# Nanobody edits against a Drosophila melanogaster protein

The target was a protein, or one domain of a protein, from Drosophila melanogaster.

Target sequence: MAPKFNNSADVLTLNIVDLRKIVPPAEIECLEQKKRNEEELKAEREDIHVKLNKTLQRLIRVDDQLEVDRISDQEYRYLESLRRRMSLRHQLLAERLVRVGSRLARAKFELSKLETAIYENLLNRGLI

Starting nanobody (both chains are numbered sequentially): EVQLVESGGGLVQAGGSLRLSCVASGIDISKVGMAWYRQPPGNERDWVATIAGRNTKYADSVKGRFTVSRDNAKNTLYLQMNSLEPEDTATYYCWDNKSRIWGQGTLVTVSS

Backbone model:
């Protein structure tokens, strides 16, 4: 569906014609809502990536510290506790990243579907 | 400039195995979190596996079948894929968590 109509979506995106003049206001509002939803999901994905990077950097540092030959039993227990907490945070962020990715895929599909419907309607009416 | 180049994809029968490689330049992969993602046809990229330090994590769908590893001397990330299933068909991407750089991808097709 989306690849079949990528050119039609590009025309609507690149067309200098004011869509508000030839597309019903309700469809314009729906289009804008779907675009906002996609952008919100992209922003959430970016936020997750930032948090994940921080968590993985901490895990790397803890691993380096655990590889020191002569760490005390107290230091070892502290570092292992920290590693477990950071590993759990990593898992939660990775799971959240998967869910946001799935939602983003659906958001992209729904936007493409609406754009195609609008493009086909305009073609049928001779407006483009 | 960070660059990631995946290889090792191809056509394989269900139940088969493949080993993917990702050669990195411009970054020391032992100092960052590295991951594999895959993009099934017509879908977004899904997370597959991560390695950071000696920590590895896997998506539930690949646990026990896939193993992520790295060779620090070659600055290369690997994904050993065993017991492949048709739903594993995807373009597989190497990802550097720090720079947020993707590789070009390598296509894996699993036929039934």
């Amino acid at each position: 569906m989306a690849p079949k109509f990528n050119n039609s979506a590009d025309v609507l995106t690149l067309n200098i014609v004011d869509l508000r003049k030839i597309v019903p206001p309700a469809e314009i509002e729906c289009l804008e809502q779907k675009k906002r939803n996609e952008e919100e999901l992209k922003a959430e994905r970016e936020d997750i990536h930032v948090k994940l990077n921080k968590t993985l950097q901490r895990l790397i540092r803890v691993d380096d510290q655990l590889e020191v030959d002569r760490i005390s039993d107290q230091e070892y227990r502290y570092l292992e506790s920290l590693r477990r907490r950071m590993s759990l945070r990593h898992q939660l962020l990775a799971e959240r990243l998967v869910r946001v990715g799935s939602r983003l895929a659906r958001a992209k599909f729904e936007l493409s579907k609406l754009e195609t419907a609008i493009y086909e309607n305009l073609l049928n009416r001779g407006l483009i | 400039e960070v660059q990631l180049v995946e290889s090792g994809g191809g056509l394989v029968q269900a139940g088969g195995s493949l080993r993917l490689s990702c050669v990195a330049s411009g970054i020391d992969i032992s100092k960052v979190g590295m991951a594999w993602y895959r993009q099934p046809p017509g879908n977004e990229r899904d997370w597959v596996a991560t390695i950071a330090g000696r920590n590895t994590k896997y998506a539930d769908s690949v646990k026990g079948r896939f193993t992520v590893s790295r060779d620090n001397a070659k600055n290369t990330l690997y994904l050993q894929m065993n017991s492949l299933e048709p739903e594993d068909t995807a373009t597989y991407y190497c990802w550097d968590n720090k720079s947020r750089i993707w590789g070009q991808g390598t296509l894996v097709t699993v036929s039934s």

All structures and binding outcomes here were predicted by computation, not measured.

## Trial 1

The CDR2 edits A52G/N55E increased predicted affinity over the starting design and were carried forward as the incumbent. A52 had packed against target L56 and I60, which G52 only grazed. N55 had lain against target L59 and hydrogen-bonded to D63 and R83, whereas E55 packed against and hydrogen-bonded to target S87 and H90. A carboxylate may suit these hydroxyl and imidazole donors, although the contribution of each edit was not separated.

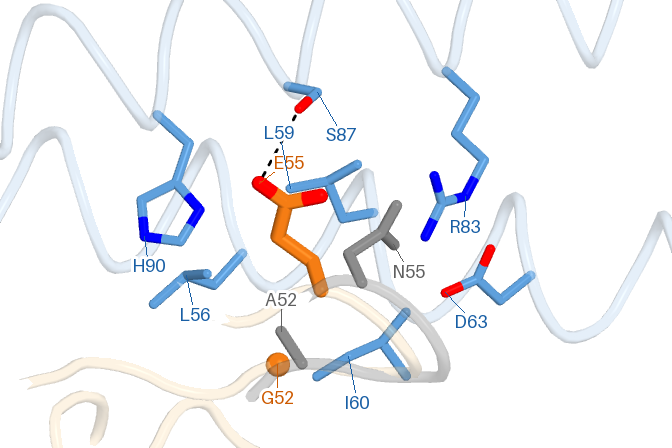
N55E and A52G near target L56, I60, S87 and H90, with old side chains gray, new ones orange and target residues blue. These views use one predicted model apiece and draw its polar contacts as dashes; the text goes by what most predictions agree on, which may be fewer bonds.

## Trial 2

G52S/R54Y, in CDR2, sharply decreased predicted affinity, and no reliable binding pose emerged. In the incumbent, R54 packed against target D63 and held it through a salt bridge and a backbone hydrogen bond. Tyrosine could not supply that charge, and serine may have crowded the approach to target L56 and I60.

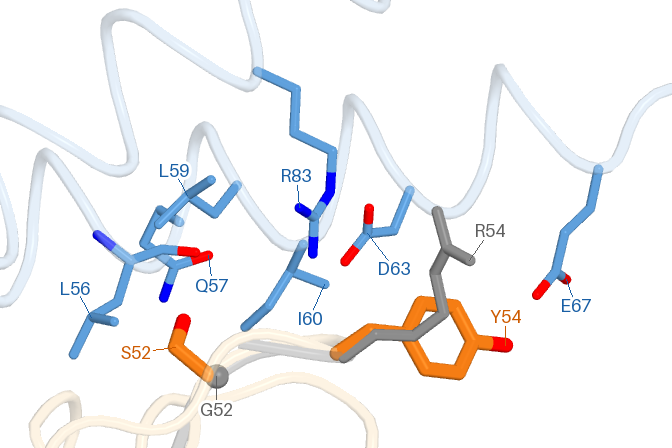
R54Y and G52S laid onto the incumbent's pose, near target L56, I60 and D63.

## Trial 3

With E55I/K98R, in CDR2 and CDR3, predicted affinity fell steeply and the binder could not be placed with confidence. Isoleucine cannot make the side-chain hydrogen bonds that E55 made to target S87 and H90. That was a plausible cause, though K98, which had rested on target N53, also changed.

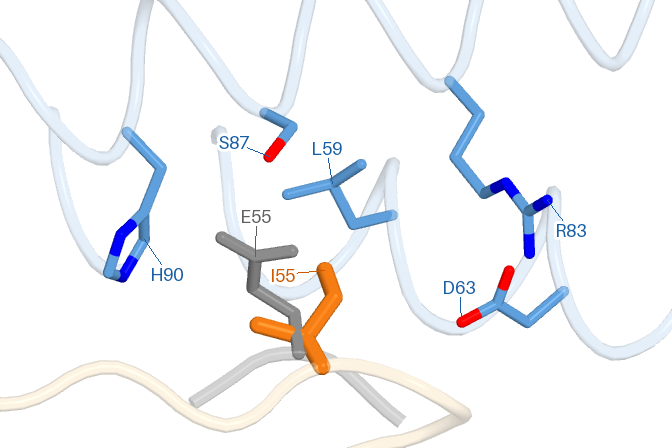
E55I near target L59, S87 and H90.

## Trial 4

G33R/N97E, in CDR1 and CDR3, produced a large decrease in predicted affinity and left the pose uncertain. G33 had lightly touched target L56 and I60, while N97 had packed against target N53 and L56. Both edits put charge near a hydrophobic patch, where shedding water would probably be costly.

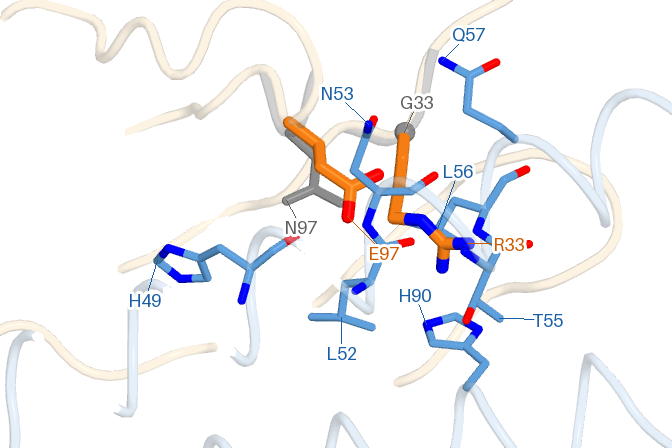
N97E and G33R laid onto the incumbent's pose, near target N53 and L56.

## Trial 5

Predicted affinity dropped far below the incumbent's with R54N/A59I, in CDR2, and no dependable complex was modelled. The short, neutral asparagine could not reproduce R54's salt bridge to target D63. A59 had only brushed target V98, and whether isoleucine fitted there remained unknown.

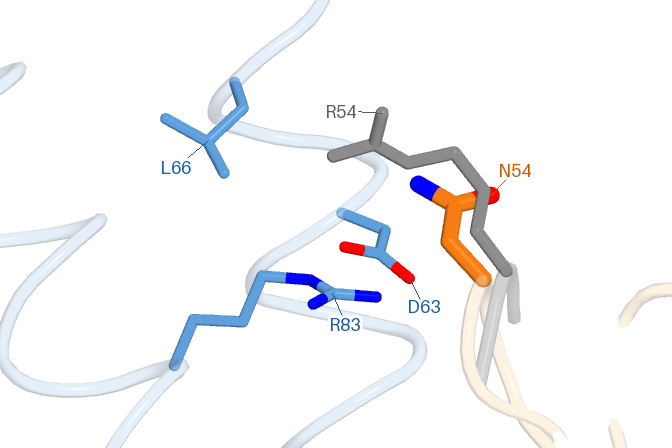
R54N laid onto the incumbent's pose, near target D63, L66 and R83.

## Trial 6

V32S/E55F, in CDR1 and CDR2, greatly decreased predicted affinity. F55 packed against target L56 and L59 but gave up the hydrogen bonds to S87 and H90. S32 barely reached target I60, which V32 had grazed along with Q57. In the framework, binder E44 lost its packing on target K108. The new hydrophobic contact apparently did not repay these losses.

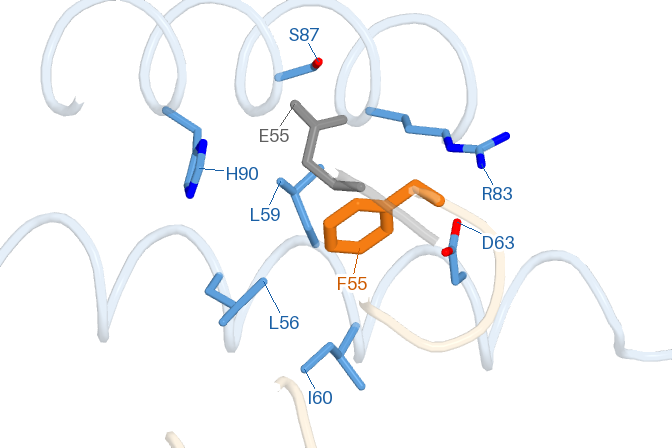
E55F among target L56, L59, S87 and H90.

## Trial 7

The CDR2 pair T50P/K57R caused a steep decrease in predicted affinity, with no trustworthy pose. T50 had packed against target L56 and H90, and K57 had hydrogen-bonded to target S87 while lying along H90 and Q91. Arginine kept the charge, so one likely explanation was that proline, lacking a backbone NH, disturbed the strand leading into the loop.

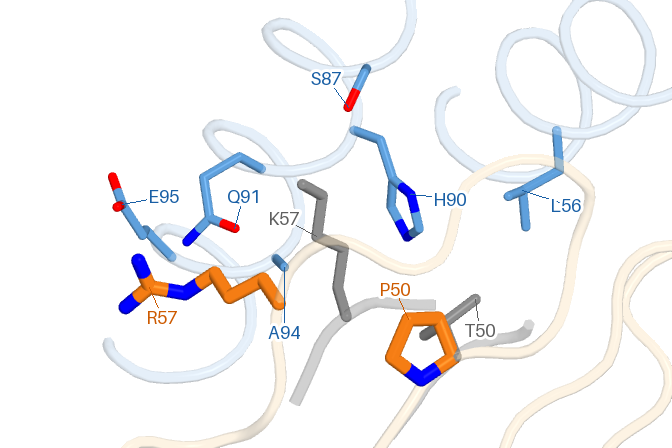
K57R and T50P laid onto the incumbent's pose, near target L56, S87, H90 and Q91.

## Trial 8

V32A/G33Y, in CDR1, left predicted affinity about the same, and the incumbent was retained. Where G33 had made only slight contact, Y33 packed against target L56, L59 and I60 and hydrogen-bonded to D63. A32 kept no steady contact. The pose shifted, and binder W47 and E44 lost their packing on target L97 and K108, respectively. Position 33 could thus hold a large ring, but its gains may have been offset elsewhere.

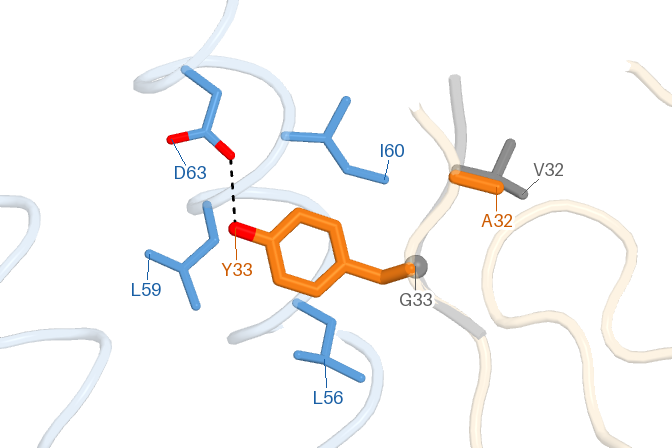
G33Y and V32A near target L56, L59, I60 and D63, with the old binder laid onto the new pose.

## Trial 9

A large decrease in predicted affinity followed G52D/R54T, in CDR2, and the binder's placement was unresolved. Threonine removed the positive charge that R54 had offered target D63, while aspartate added a negative one where G52 had skirted target L56, I60 and D63. Charge repulsion and burial of an acid could both have contributed.

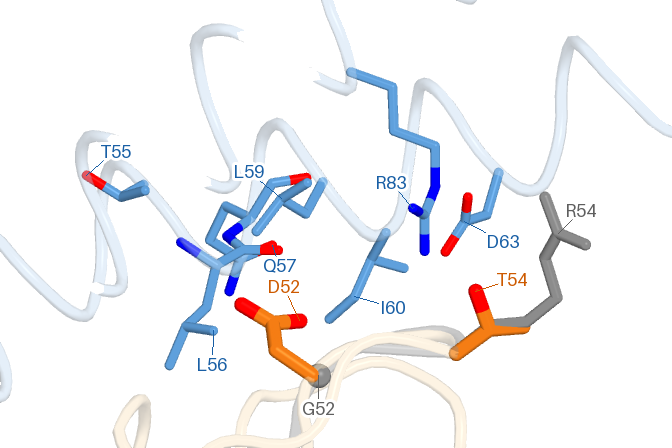
R54T and G52D laid onto the incumbent's pose, near target L56, I60 and D63.

## Trial 10

R54K/W95Y, in CDR2 and CDR3, made little difference to predicted affinity and was not adopted. K54 kept the packing and backbone hydrogen bond to target D63, but its salt bridge went to target E67 instead. Y95 packed against target H49 as W95 had. Preserving a positive charge at 54 and an aromatic ring at 95 appeared sufficient.

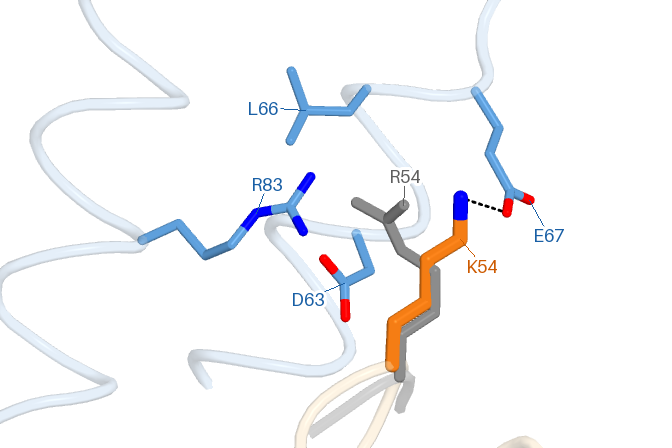
R54K near target D63, E67 and R83.

## Trial 11

G52P/R100N, in CDR2 and CDR3, lowered predicted affinity drastically and gave no credible pose. Proline replaced a flexible glycine beside target L56 and I60 and may have distorted the loop. Asparagine also removed the charge behind R100's salt bridge to target E46, so the cause was ambiguous.

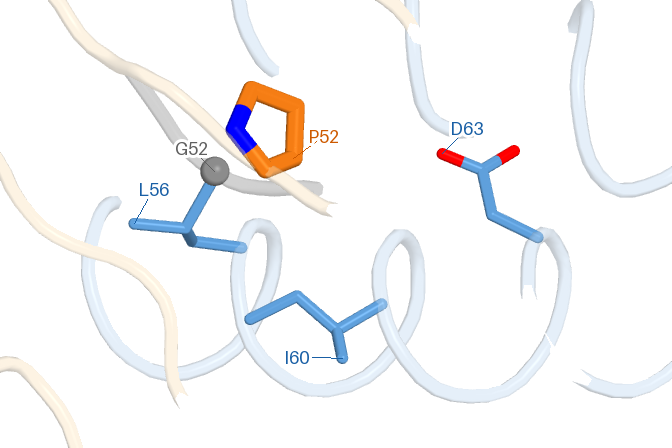
G52P near target L56, I60 and D63.

## Trial 12

For T50A/K57Y, in CDR2, predicted affinity was much lower and the binding mode uncertain. Alanine offered less surface than T50 to target L56 and H90. Tyrosine replaced the flexible lysine that had hydrogen-bonded to target S87. Either change could have loosened the fit around H90, which both original residues touched.

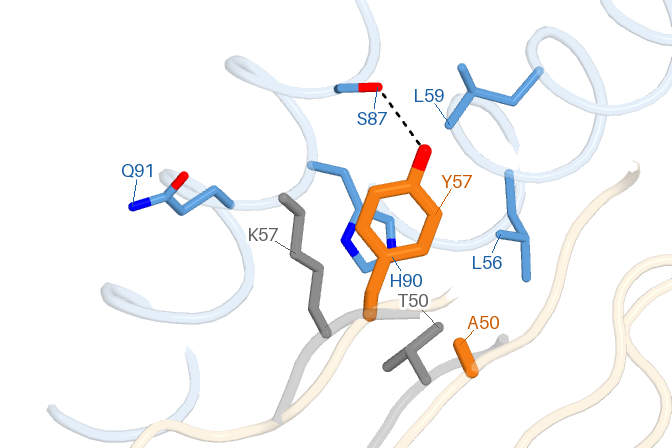
K57Y and T50A near target L56, S87, H90 and Q91.

## Trial 13

T50L/G52L, in CDR2, strongly decreased predicted affinity, and no convincing complex resulted. T50 and G52 had both faced target L56. Leucine matched that surface in hydrophobicity, but the added bulk probably could not be accommodated so close to the helix.

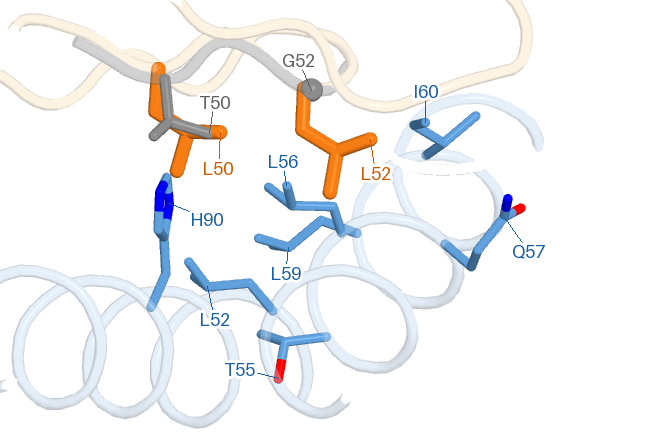
G52L and T50L laid onto the incumbent's pose, near target L56, L59, I60 and H90.

## Trial 14

Predicted affinity decreased sharply with E55Q/K57H, in CDR2, and the pose could not be established. E55 and K57 had both hydrogen-bonded to target S87 and packed against H90. Glutamine kept the shape of glutamate without its charge, suggesting that polarity alone might be insufficient at 55, although the shorter histidine could also have been responsible.

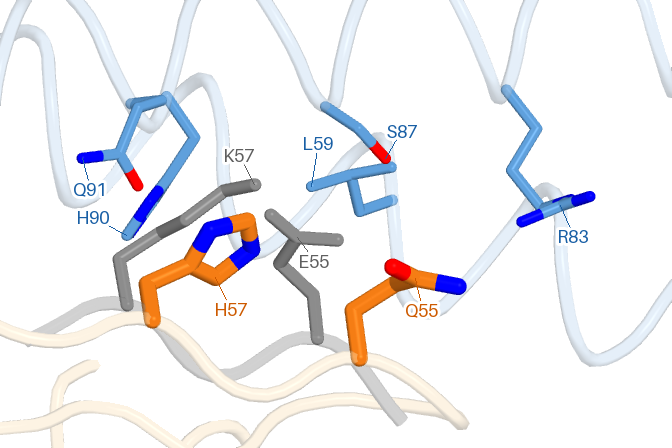
E55Q and K57H near target S87, H90 and Q91.

## Trial 15

The CDR2 edits G52N/K57L brought a large loss of predicted affinity, without a reliable pose. Asparagine put a polar side chain where G52 had closely approached target L56 and I60. Leucine lacked the amine that K57 could offer target S87. Crowding at 52 would fit the earlier trials, but was not isolated here.

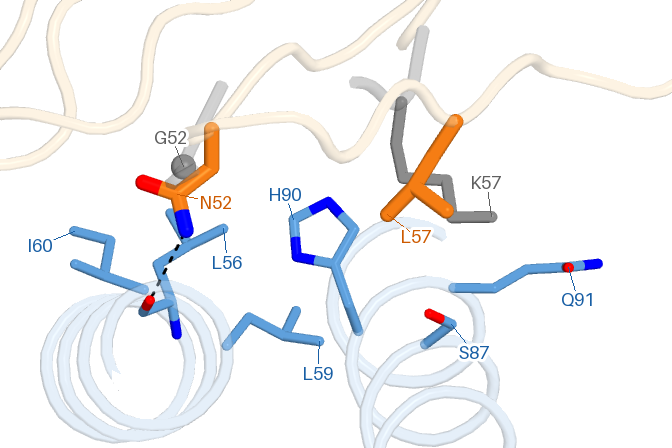
K57L and G52N near target L56, I60, S87 and H90.

## Trial 16

G53A/N97L, in CDR2 and CDR3, markedly decreased predicted affinity and left the binder without a well-defined placement. G53 had just touched target I60 and D63, and N97 had packed against target N53 and L56. These contacts did not clearly explain the result, though the CDR2 turn may depend on glycine's backbone freedom.

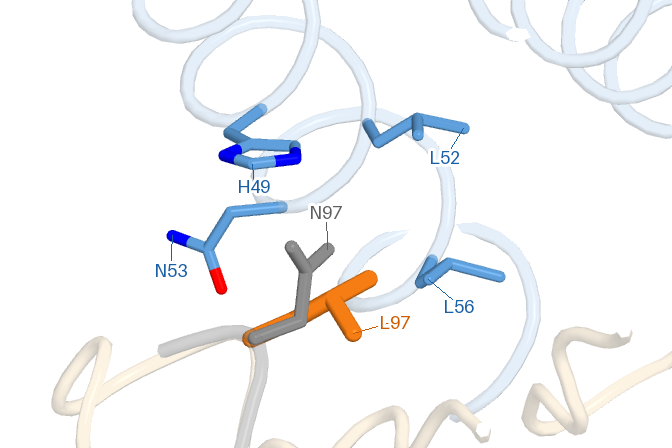
N97L laid onto the incumbent's pose, near target H49, L52, N53 and L56.

## Trial 17

V32T/E55D, in CDR1 and CDR2, increased predicted affinity, and the variant became the incumbent. T32 grazed target Q57 and I60 just as V32 had. D55 kept the hydrogen bonds to target S87 and H90, and packed against L59 and S87 rather than S87 and H90. Binder E44 gained packing on target A105 and moved away from the like-charged target E38. The shorter acid may have seated CDR2 more snugly, though a role for T32 could not be excluded.

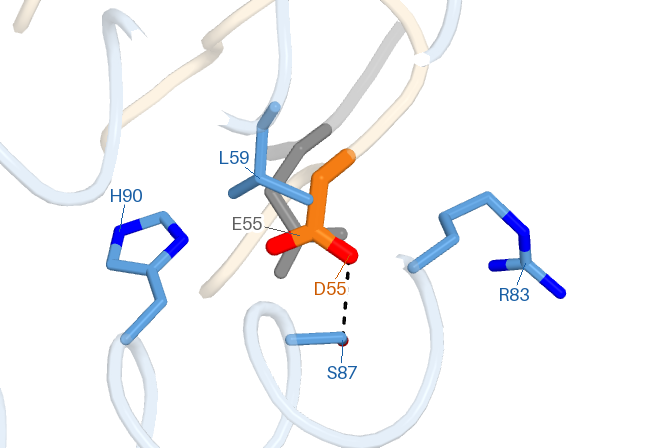
E55D near target L59, R83, S87 and H90.

## Trial 18

Against the new incumbent, G52F/W95H, in CDR2 and CDR3, greatly decreased predicted affinity. F52 packed against target L56 and L59, which glycine had only grazed, and H95 kept W95's contact with target H49. However, binder K31 lost its backbone hydrogen bond to target Q57 and its salt bridge to D64, and binder W47 came off target L97. The phenyl ring may have wedged the surfaces apart, or the smaller histidine may have given poorer support.

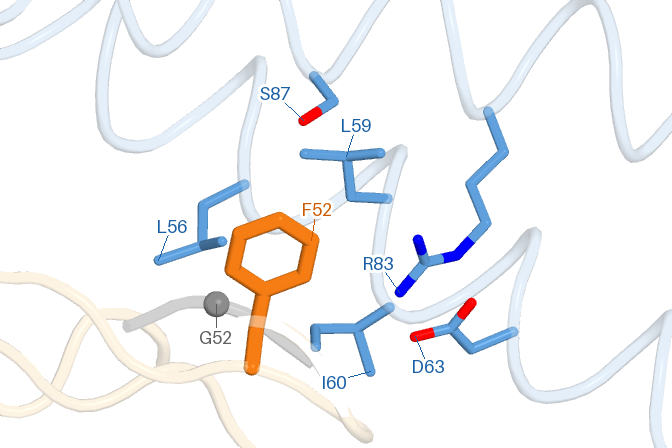
G52F near target L56, L59, I60 and D63.

## Trial 19

K57F/R100L, in CDR2 and CDR3, left predicted affinity essentially unchanged, so the incumbent stood. F57 packed against target L59, S87 and H90 but lacked K57's hydrogen bond to S87. L100 only brushed target N53, whereas R100 had packed against target H49 and formed a salt bridge with E46. The pose shifted, with binder K31 losing its bonds to target Q57 and D64 and binder Y37 gaining a hydrogen bond to target H49. Neither original charge was therefore indispensable, perhaps because the new contacts compensated.

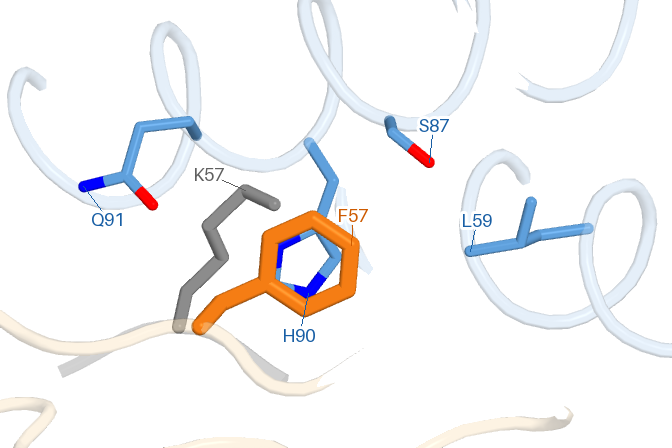
K57F near target L59, S87, H90 and Q91.

## Best design and what the target favors

The best design came from trial 17 and differed from the start by V32T/A52G/N55D. Its predicted affinity was far higher than the starting design's, and its interface was modelled with confidence.

Final nanobody: EVQLVESGGGLVQAGGSLRLSCVASGIDISKTGMAWYRQPPGNERDWVATIGGRDTKYADSVKGRFTVSRDNAKNTLYLQMNSLEPEDTATYYCWDNKSRIWGQGTLVTVSS

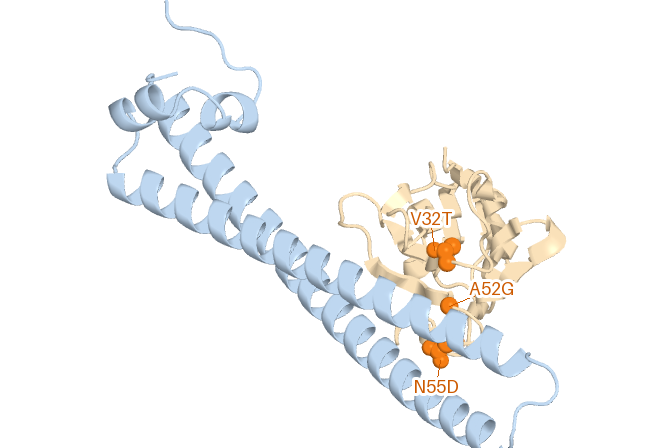
The final complex, with the target pale blue, the binder pale orange and the side chains that differ from the start as orange spheres.

Because edits came in pairs, preferences at single positions remain inferences. The predictions favored a CDR2 that fitted closely against the target's helices: threonine at 50 against L56 and H90, glycines at 52 and 53 near I60, a long basic residue at 54 near D63, and an acid at 55, aspartate in the best design, for S87 and H90. Lysine at 57 served the same patch, with phenylalanine tolerated in a shifted pose.

Around this loop, the best model paired binder K31 with target Q57 and D64, E44 with target K108, and W47 with target A94, L97 and V98. In CDR3 it placed an aromatic residue at 95 against target H49, asparagine at 97 against target N53 and L56, and a replaceable arginine at 100 beside target E46.

The predictions disfavored variants that replaced T50, G52, G53 or N97, removed the positive charge at 54, or removed the acid at 55. Extra hydrophobic packing on target L56 and L59 brought no predicted gain when it came with the loss of contacts elsewhere.